# Fitting an antibody to a strand face of a beta-galactosidase domain

An exposed hydrophobic sheet poses a chemical problem: a binder has to cover its greasy side chains while accommodating the polar groups around them. Here the sheet belonged to a beta-galactosidase C-terminal domain-containing protein from Bacilli, and the binder was an antibody Fv. All structures and binding outcomes below were computed, and none was measured.

Target sequence: MIQIRQQEQAFSPYAEQEIVDFGEKVFALKRVNKQTNDTVYFAVNVDINAVTVNLDIHGTNLLTNKKVENTVTLAPYEFIWAKI

Starting antibody: VH: QVQLQQSGAELARPGASVKLSCKASGYFFRFFFLSWVKQRTGQGLEWIGENFFAIELAYHNEKFRGKATLTADKSSSTAYVQLSSLTSEDSAVYFCARRYYRRGLDYWGQGTLVTVSA VL: DVLMTQTPLSLPVSLGDQASISCRSSQSLVSSNTYNYREWYLQKPGQSPKLLIYKGSNLFSGVPDRFSGSGSGTDFTLKISRVEAEDLGVYYCFQNKFGRSTFGGGTKLEIK

Predicted complex (target, then binder):
Amino acid sequence: MIQIRQQEQAFSPYAEQEIVDFGEKVFALKRVNKQTNDTVYFAVNVDINAVTVNLDIHGTNLLTNKKVENTVTLAPYEFIWAKI
Amino acid sequence: QVQLQQSGAELARPGASVKLSCKASGYFFRFFFLSWVKQRTGQGLEWIGENFFAIELAYHNEKFRGKATLTADKSSSTAYVQLSSLTSEDSAVYFCARRYYRRGLDYWGQGTLVTVSA
Amino acid sequence: DVLMTQTPLSLPVSLGDQASISCRSSQSLVSSNTYNYREWYLQKPGQSPKLLIYKGSNLFSGVPDRFSGSGSGTDFTLKISRVEAEDLGVYYCFQNKFGRSTFGGGTKLEIK
């Protein structure tokens, strides 16, 4: 997790970051490196119940290397990093 | 049962540094923002900054850049603010507070008094 | 920096009065799809601040419904329909523009 963040250019000091609105139960950020156009999403379920979010993106979960397409269900305090 | 327990009062000389602690309990520490707020005697509140520790995200008030350093020990659920190069203007009560995403600073520590005198 | 101007600085009242406190930000808090909410806090003497209102108008748990928040753009207002003794203290507006949160200067609600 920390190693993934250190390697991704979207976490560089030049990356823009923006809160993404997936409702009150999911804290989400989008970071874009404007020099490379790399984009990474972070999302975490901050609720005690599972939440399904519609990401409306297609990408790769950086923790599992599986595809992320449209929706993801997050268990309580589960999070994802997704590269598009 | 959410609690934020802050360290005791500090008496320091100008030019020194102090490190204040805020121990969190009753919630999953790294999945909530932890904010620091300064209040000089008889004055208003100043936001210093906050962290979201799951991704090591930090936001700082530029007025405190170089003055206040925000860190944490995730294994003990303890946040820290280190105040450097102390002056009399740093004499204040320092609060920690938890931000629940989209619901504000809902739980506050009791505050730590820092007194800087020659 | 976003400056937050609170008025008045002091608001003397009698118990049972209606009270109104204003806050103005130096920049619009509009953002395309990011969260940018206004909050109100009360600090009673010798205590830590307490959250009253979040998201501009939502009452925090345990806050009486005599409190209300409203506003848009750069201006927002806290109203107390009928002031009670427990309402006395200093009120702060607060805005969270990620990377730059700011408190207003405070308004002391006190007995005439």

Residues are numbered sequentially along each chain. Antibody residues are labelled heavy-chain or light-chain.

At the start, heavy-chain aromatics covered target F27, F42, V44, Y77 and F79. At the edges, heavy-chain E56 paired with target R5, while basic antibody residues met target D21 and E24.

## CDR-H1 and the loops near target I19

Following heavy-chain F32H and R99W, the complex was predicted to be more stable. The phenylalanine had only grazed target Y77, whereas histidine lay against it and formed a hydrogen bond, as a polar ring can with a tyrosine. Heavy-chain position 99 made no lasting contact before or after. The histidine offered the visible explanation, though neither mutation was tested alone. Both were carried forward.

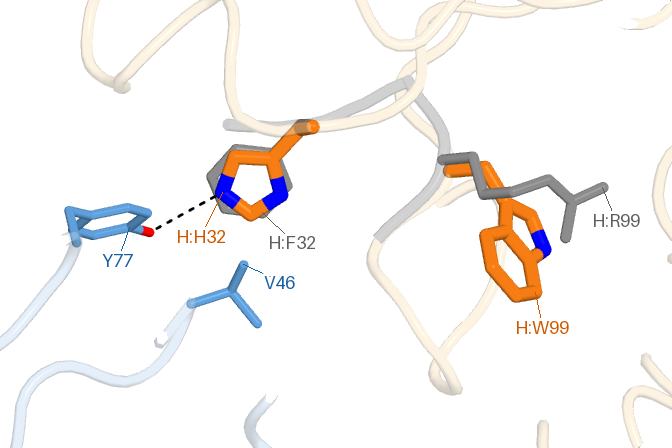
Heavy-chain F32H and R99W are shown with target V46 and Y77, with old side chains in gray, new ones in orange and target residues in blue. Only one of the repeated predictions is pictured each time, with dashes for its possible hydrogen bonds; the text goes by what most predictions agree on, which may be fewer bonds.

The computed effect of heavy-chain Y59T with light-chain Y35W was unfavorable for binding. The tryptophan reached target I19, while the threonine gave up a faint contact with that residue. The antibody shifted, and heavy-chain H32 lost its hold on target Y77, suggesting that a local gain had cost contacts elsewhere. The pair was dropped.

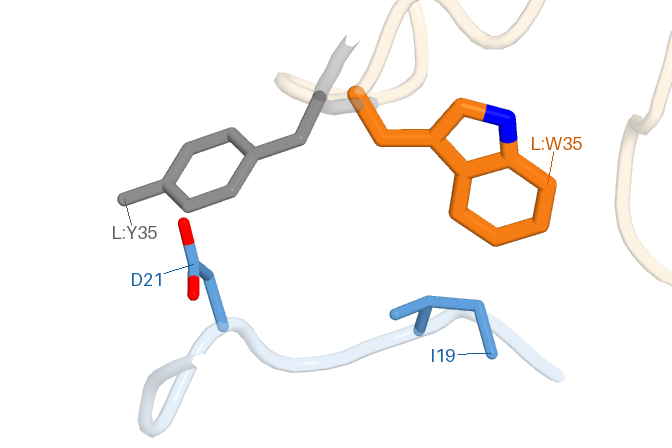
Light-chain Y35W is shown with target I19 and D21.

Swapping in heavy-chain F52Y, L57V and Y59L gave a far weaker predicted binder, which was discarded. Heavy-chain F52 had rested on target F27 and F42, and the other two positions had made only glancing contacts. A hydroxyl might sit poorly among those rings, but the new complex could not be placed reliably enough to identify a cause.

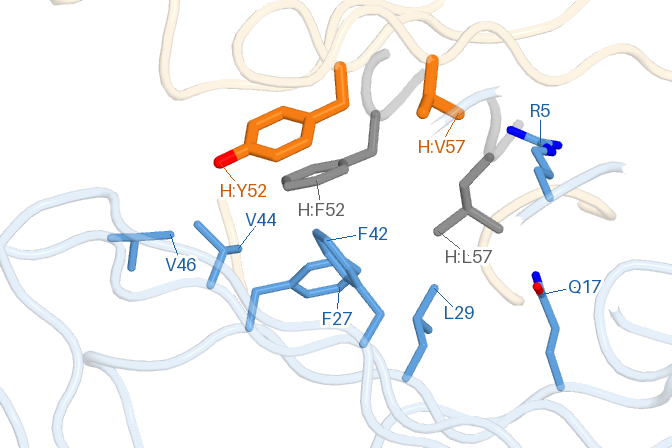
Heavy-chain F52Y and L57V are shown with target R5, Q17, F27, L29, F42, V44 and V46.

With light-chain N96Y and F98L in place, the antibody appeared to match the best design so far in predicted binding. The tyrosine brushed target I19, and the leucine extended the old I19 contact to target Q17 and E18. However, the pose moved, and heavy-chain I55 left target L29. Gains and losses may have cancelled, and the pair was not kept.

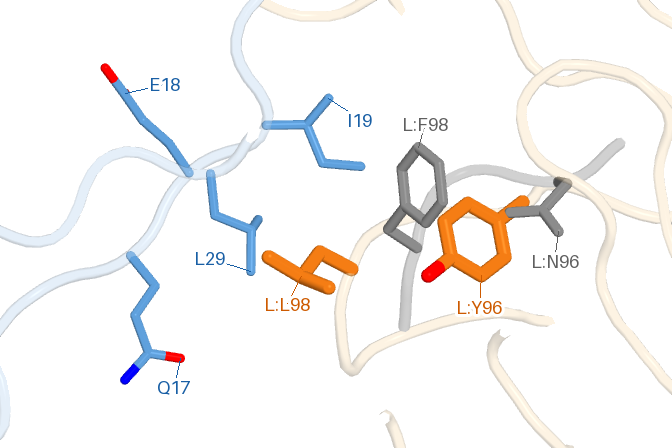
Light-chain F98L and N96Y are shown with target Q17, E18, I19 and L29.

## The aromatic face and its acidic edge

Heavy-chain H32F, I55L and Y101H together compromised predicted affinity and were rejected. Restoring phenylalanine traded the hydrogen bond to target Y77 for contact with V46. The leucine kept target F42 and W81 but lost L29 and R31. The new histidine bonded to the backbone of target V26, yet covered less of the surface than tyrosine had. In the shifted pose, heavy-chain Y100 also lost its bond to the target V46 backbone.

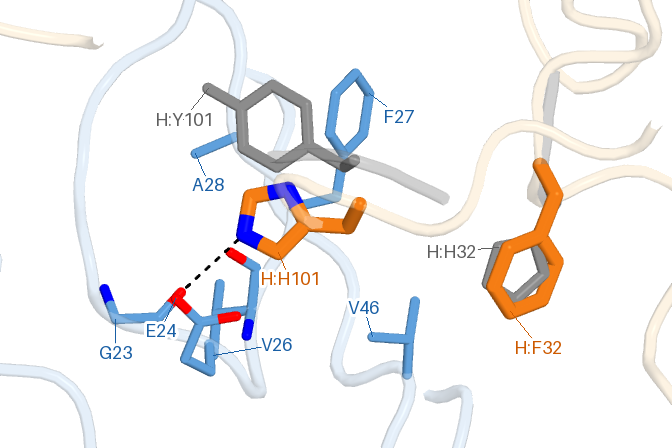
Heavy-chain Y101H and H32F are shown with target G23, E24, V26, F27, A28 and V46, with the old binder laid onto the new pose.

Following heavy-chain F28G and I55L plus light-chain F98L, the modelled complex was more stable. Glycine replaced a ring contact with a backbone hydrogen bond to target Y77, perhaps by allowing a closer approach. The heavy-chain leucine again held target F42 and W81, and the light-chain leucine retained I19. Elsewhere, heavy-chain Y59 bonded to target Q17 and heavy-chain W99 reached target F27. Both leucines had appeared in earlier designs without a gain, which made the glycine a plausible but unproven contributor. All three were carried forward.

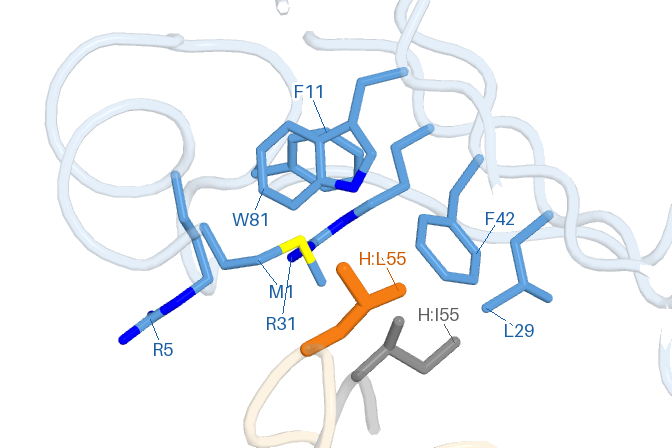
Heavy-chain I55L is shown with target M1, R5, F11, L29, R31, F42 and W81.

For heavy-chain Y27R, L57S and R102D, the predicted effect was strongly unfavorable, and no dependable binding arrangement emerged. The arginine at heavy-chain 102 had formed salt bridges with target D21 and E24, so an aspartate there would probably be repelled. The leucine's contact with target Q17 and the tyrosine's slight touch on Y77 may also have mattered. None was retained.

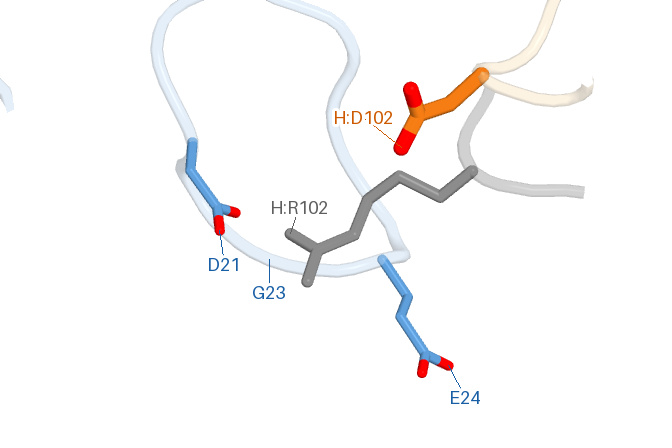
Heavy-chain R102D is shown with target D21, G23 and E24.

Exchanging heavy-chain F31 for tryptophan (F31W), along with light-chain T34I, produced a much weaker binder in the prediction. The larger ring kept target F42, V44, Y77 and F79 and added M1, while the isoleucine newly met the charged target D21. Meanwhile, heavy-chain H32, L57 and W99 lost their packing against target Y77, Q17 and F27, respectively. The extra bulk may have disturbed the fit, and both mutations were abandoned.

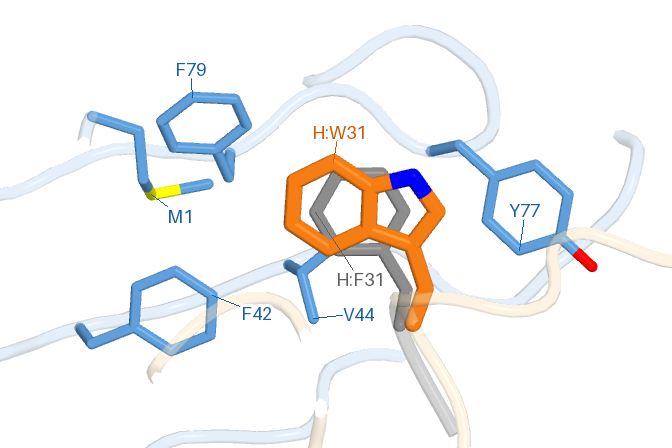
Heavy-chain F31W is shown with target M1, F42, V44, Y77 and F79.

## CDR-L1 and the heavy-chain rings

With light-chain T34G alone, the antibody was predicted to fall far short of the best design so far. Neither residue touched the target steadily, so direct contacts did not explain this. Heavy-chain Y101 gained bonds to the target backbone, but heavy-chain G28 and H32 lost theirs to target Y77. The threonine, which stayed, may have helped position the antibody indirectly.

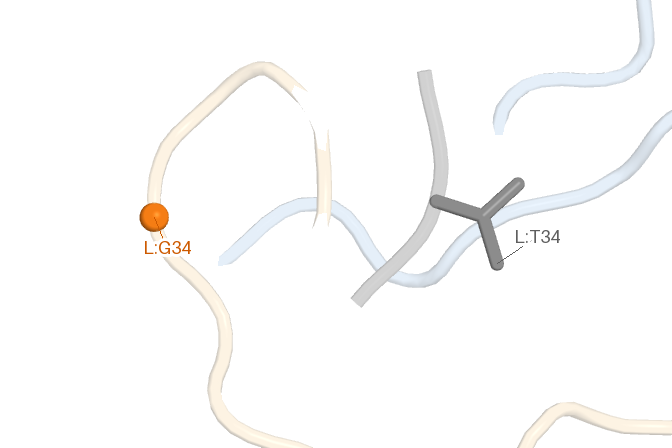
Light-chain T34G is shown with the old binder laid onto the new pose and no target residue close enough to draw.

The heavy-chain F31I and F52A mutations sharply reduced computed affinity and were not adopted. Isoleucine touched target V46 and Y77 but no longer covered F42, V44 or F79, and alanine reached neither F27 nor F42. The antibody moved and lost hydrogen bonds to target Y77. Smaller side chains seemed unable to cover this broad hydrophobic patch.

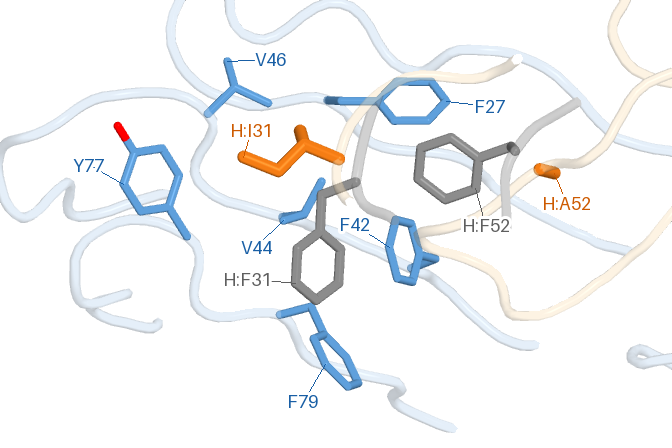
Heavy-chain F31I and F52A are shown with target F27, F42, V44, V46, Y77 and F79.

Following heavy-chain H32V and F33L, the complex was expected to be less stable. Valine, which has no polar side-chain group, lost the hydrogen bond to target Y77 and the packing against it and V46. Leucine lost target F27. As the pose shifted, neighboring heavy-chain F31 also came away from target F42 and F79. The original rings were kept.

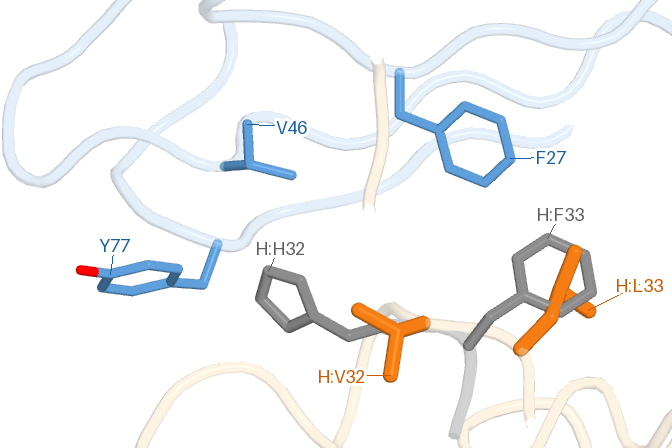
Heavy-chain H32V and F33L are shown with target F27, V46 and Y77.

Heavy-chain Y100L with Y101V had a strongly unfavorable computed effect, leaving the antibody's placement uncertain. The first tyrosine had lain against target V46 and bonded to its backbone, and the second had spanned target I19, E24, V26 and F27. Shorter aliphatic residues probably could not supply that reach or hydrogen bonding, and the pair was set aside.

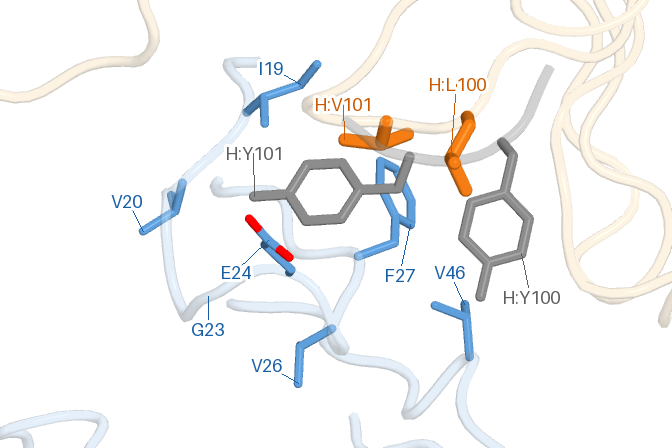
Heavy-chain Y101V and Y100L are shown with target I19, V20, G23, E24, V26, F27 and V46.

## CDR-H2 and the target's acidic loop

Swapping in heavy-chain F53A yielded a stronger predicted binder. Neither residue had a lasting target contact, so the contacts left this gain unexplained. Removing an unused ring may have helped its loop settle. The mutation was carried forward.

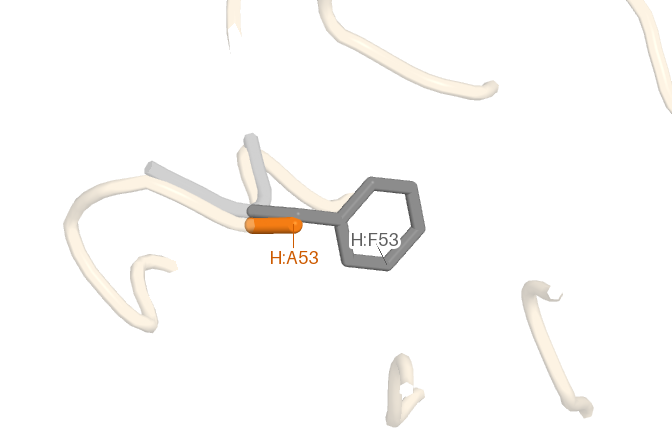
Heavy-chain F53A is shown with no target residue close enough to draw.

With heavy-chain R102K and light-chain T34G and N96Y in place, predicted binding fell far below that of the best design so far, and no trustworthy pose was found. Lysine preserved the positive charge that had faced target D21 and E24, and neither light-chain position had been in steady contact. Suspicion fell on the glycine, which had been damaging alone. The set was dropped.

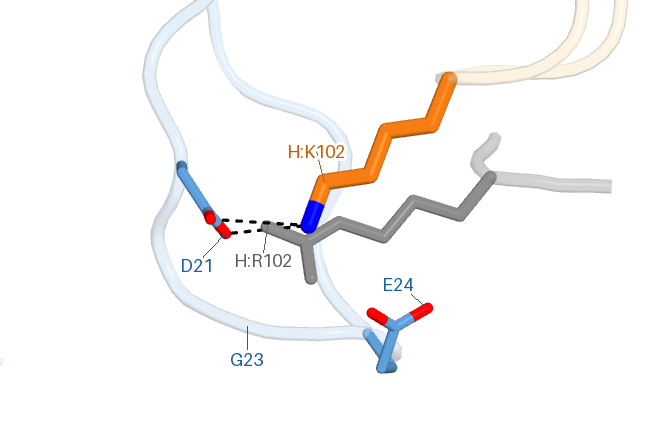
Heavy-chain R102K is shown with target D21, G23 and E24.

Heavy-chain R102K paired with light-chain V30L spared predicted affinity, leaving it about the same. Lysine kept the salt bridges to target D21 and E24, while the light-chain position remained out of contact. Either basic residue therefore seemed adequate, which strengthened the case against the glycine in the previous design. Neither mutation was retained.

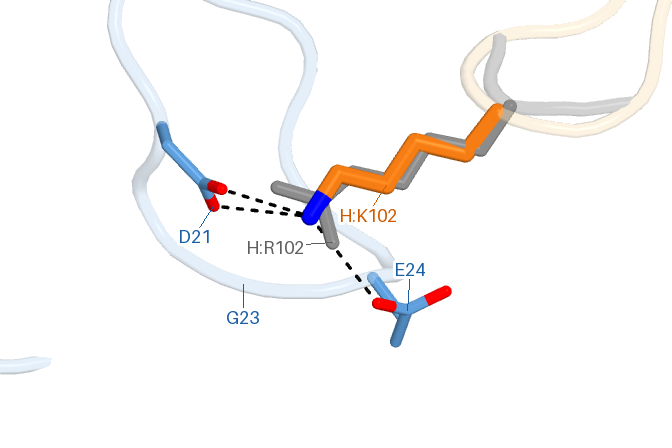
Heavy-chain R102K is shown beside target D21, G23 and E24.

Following heavy-chain L57A and light-chain Y35F, the modelled complex was far less stable. Alanine lost the leucine's contact with target Q17, while phenylalanine still met I19. Heavy-chain H32 also let go of target Y77, and heavy-chain Y100 stopped packing against target V46. The shorter side chain, the missing hydroxyl or both could have been responsible, and the pair was rejected.

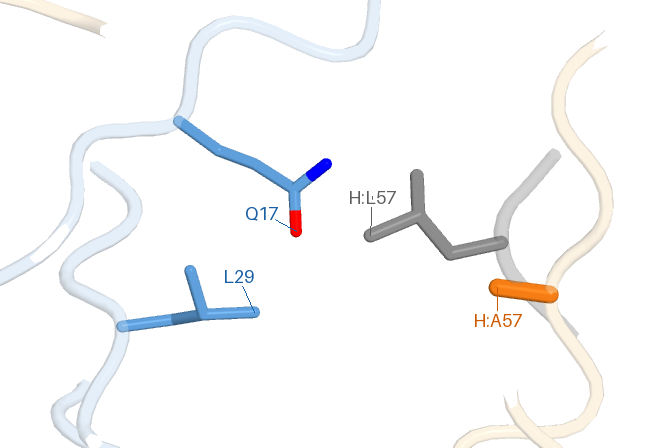
Heavy-chain L57A is shown with target Q17 and L29.

## The whole interface

The best design overall carried heavy-chain F28G, F32H, F53A, I55L and R99W, plus light-chain F98L. It was predicted to bind far better than the starting antibody, with a confidently modelled interface.

Final antibody: VH: QVQLQQSGAELARPGASVKLSCKASGYGFRFHFLSWVKQRTGQGLEWIGENFAALELAYHNEKFRGKATLTADKSSSTAYVQLSSLTSEDSAVYFCARWYYRRGLDYWGQGTLVTVSA VL: DVLMTQTPLSLPVSLGDQASISCRSSQSLVSSNTYNYREWYLQKPGQSPKLLIYKGSNLFSGVPDRFSGSGSGTDFTLKISRVEAEDLGVYYCFQNKLGRSTFGGGTKLEIK

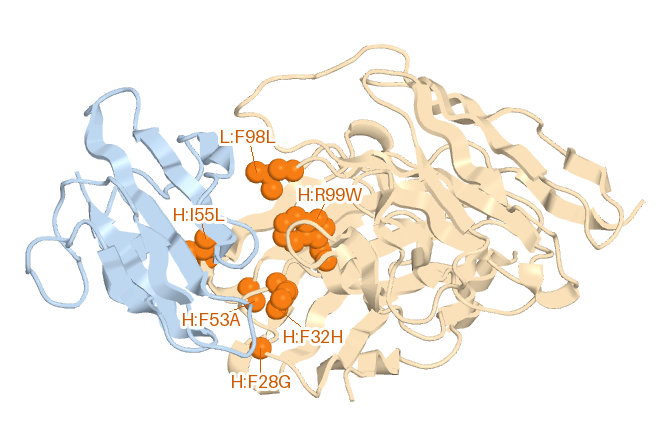
The final complex is shown with the target in pale blue, the binder in pale orange and side chains that differ from the start as orange spheres.

The predictions favored aromatic cover for the target's hydrophobic face: heavy-chain F31 over target F42, V44, Y77 and F79, with heavy-chain F33, F52, W99 and Y101 around target F27. Leucines suited the margins, at heavy-chain 55 near target W81, heavy-chain 57 near target Q17 and light-chain 98 near target I19.

They also favored hydrogen bonds from heavy-chain G28 and H32 to target Y77, and from heavy-chain Y100 to the target V46 backbone. Charges were complementary, with arginine or lysine at heavy-chain 102 facing target D21 and E24, and heavy-chain E56 facing target R5.

The predictions disfavored glycine at light-chain 34, along with combinations that shrank the contacting rings, shortened heavy-chain L57 or put an acid beside the acidic loop. New contacts did not make up for loosening the hold on target Y77.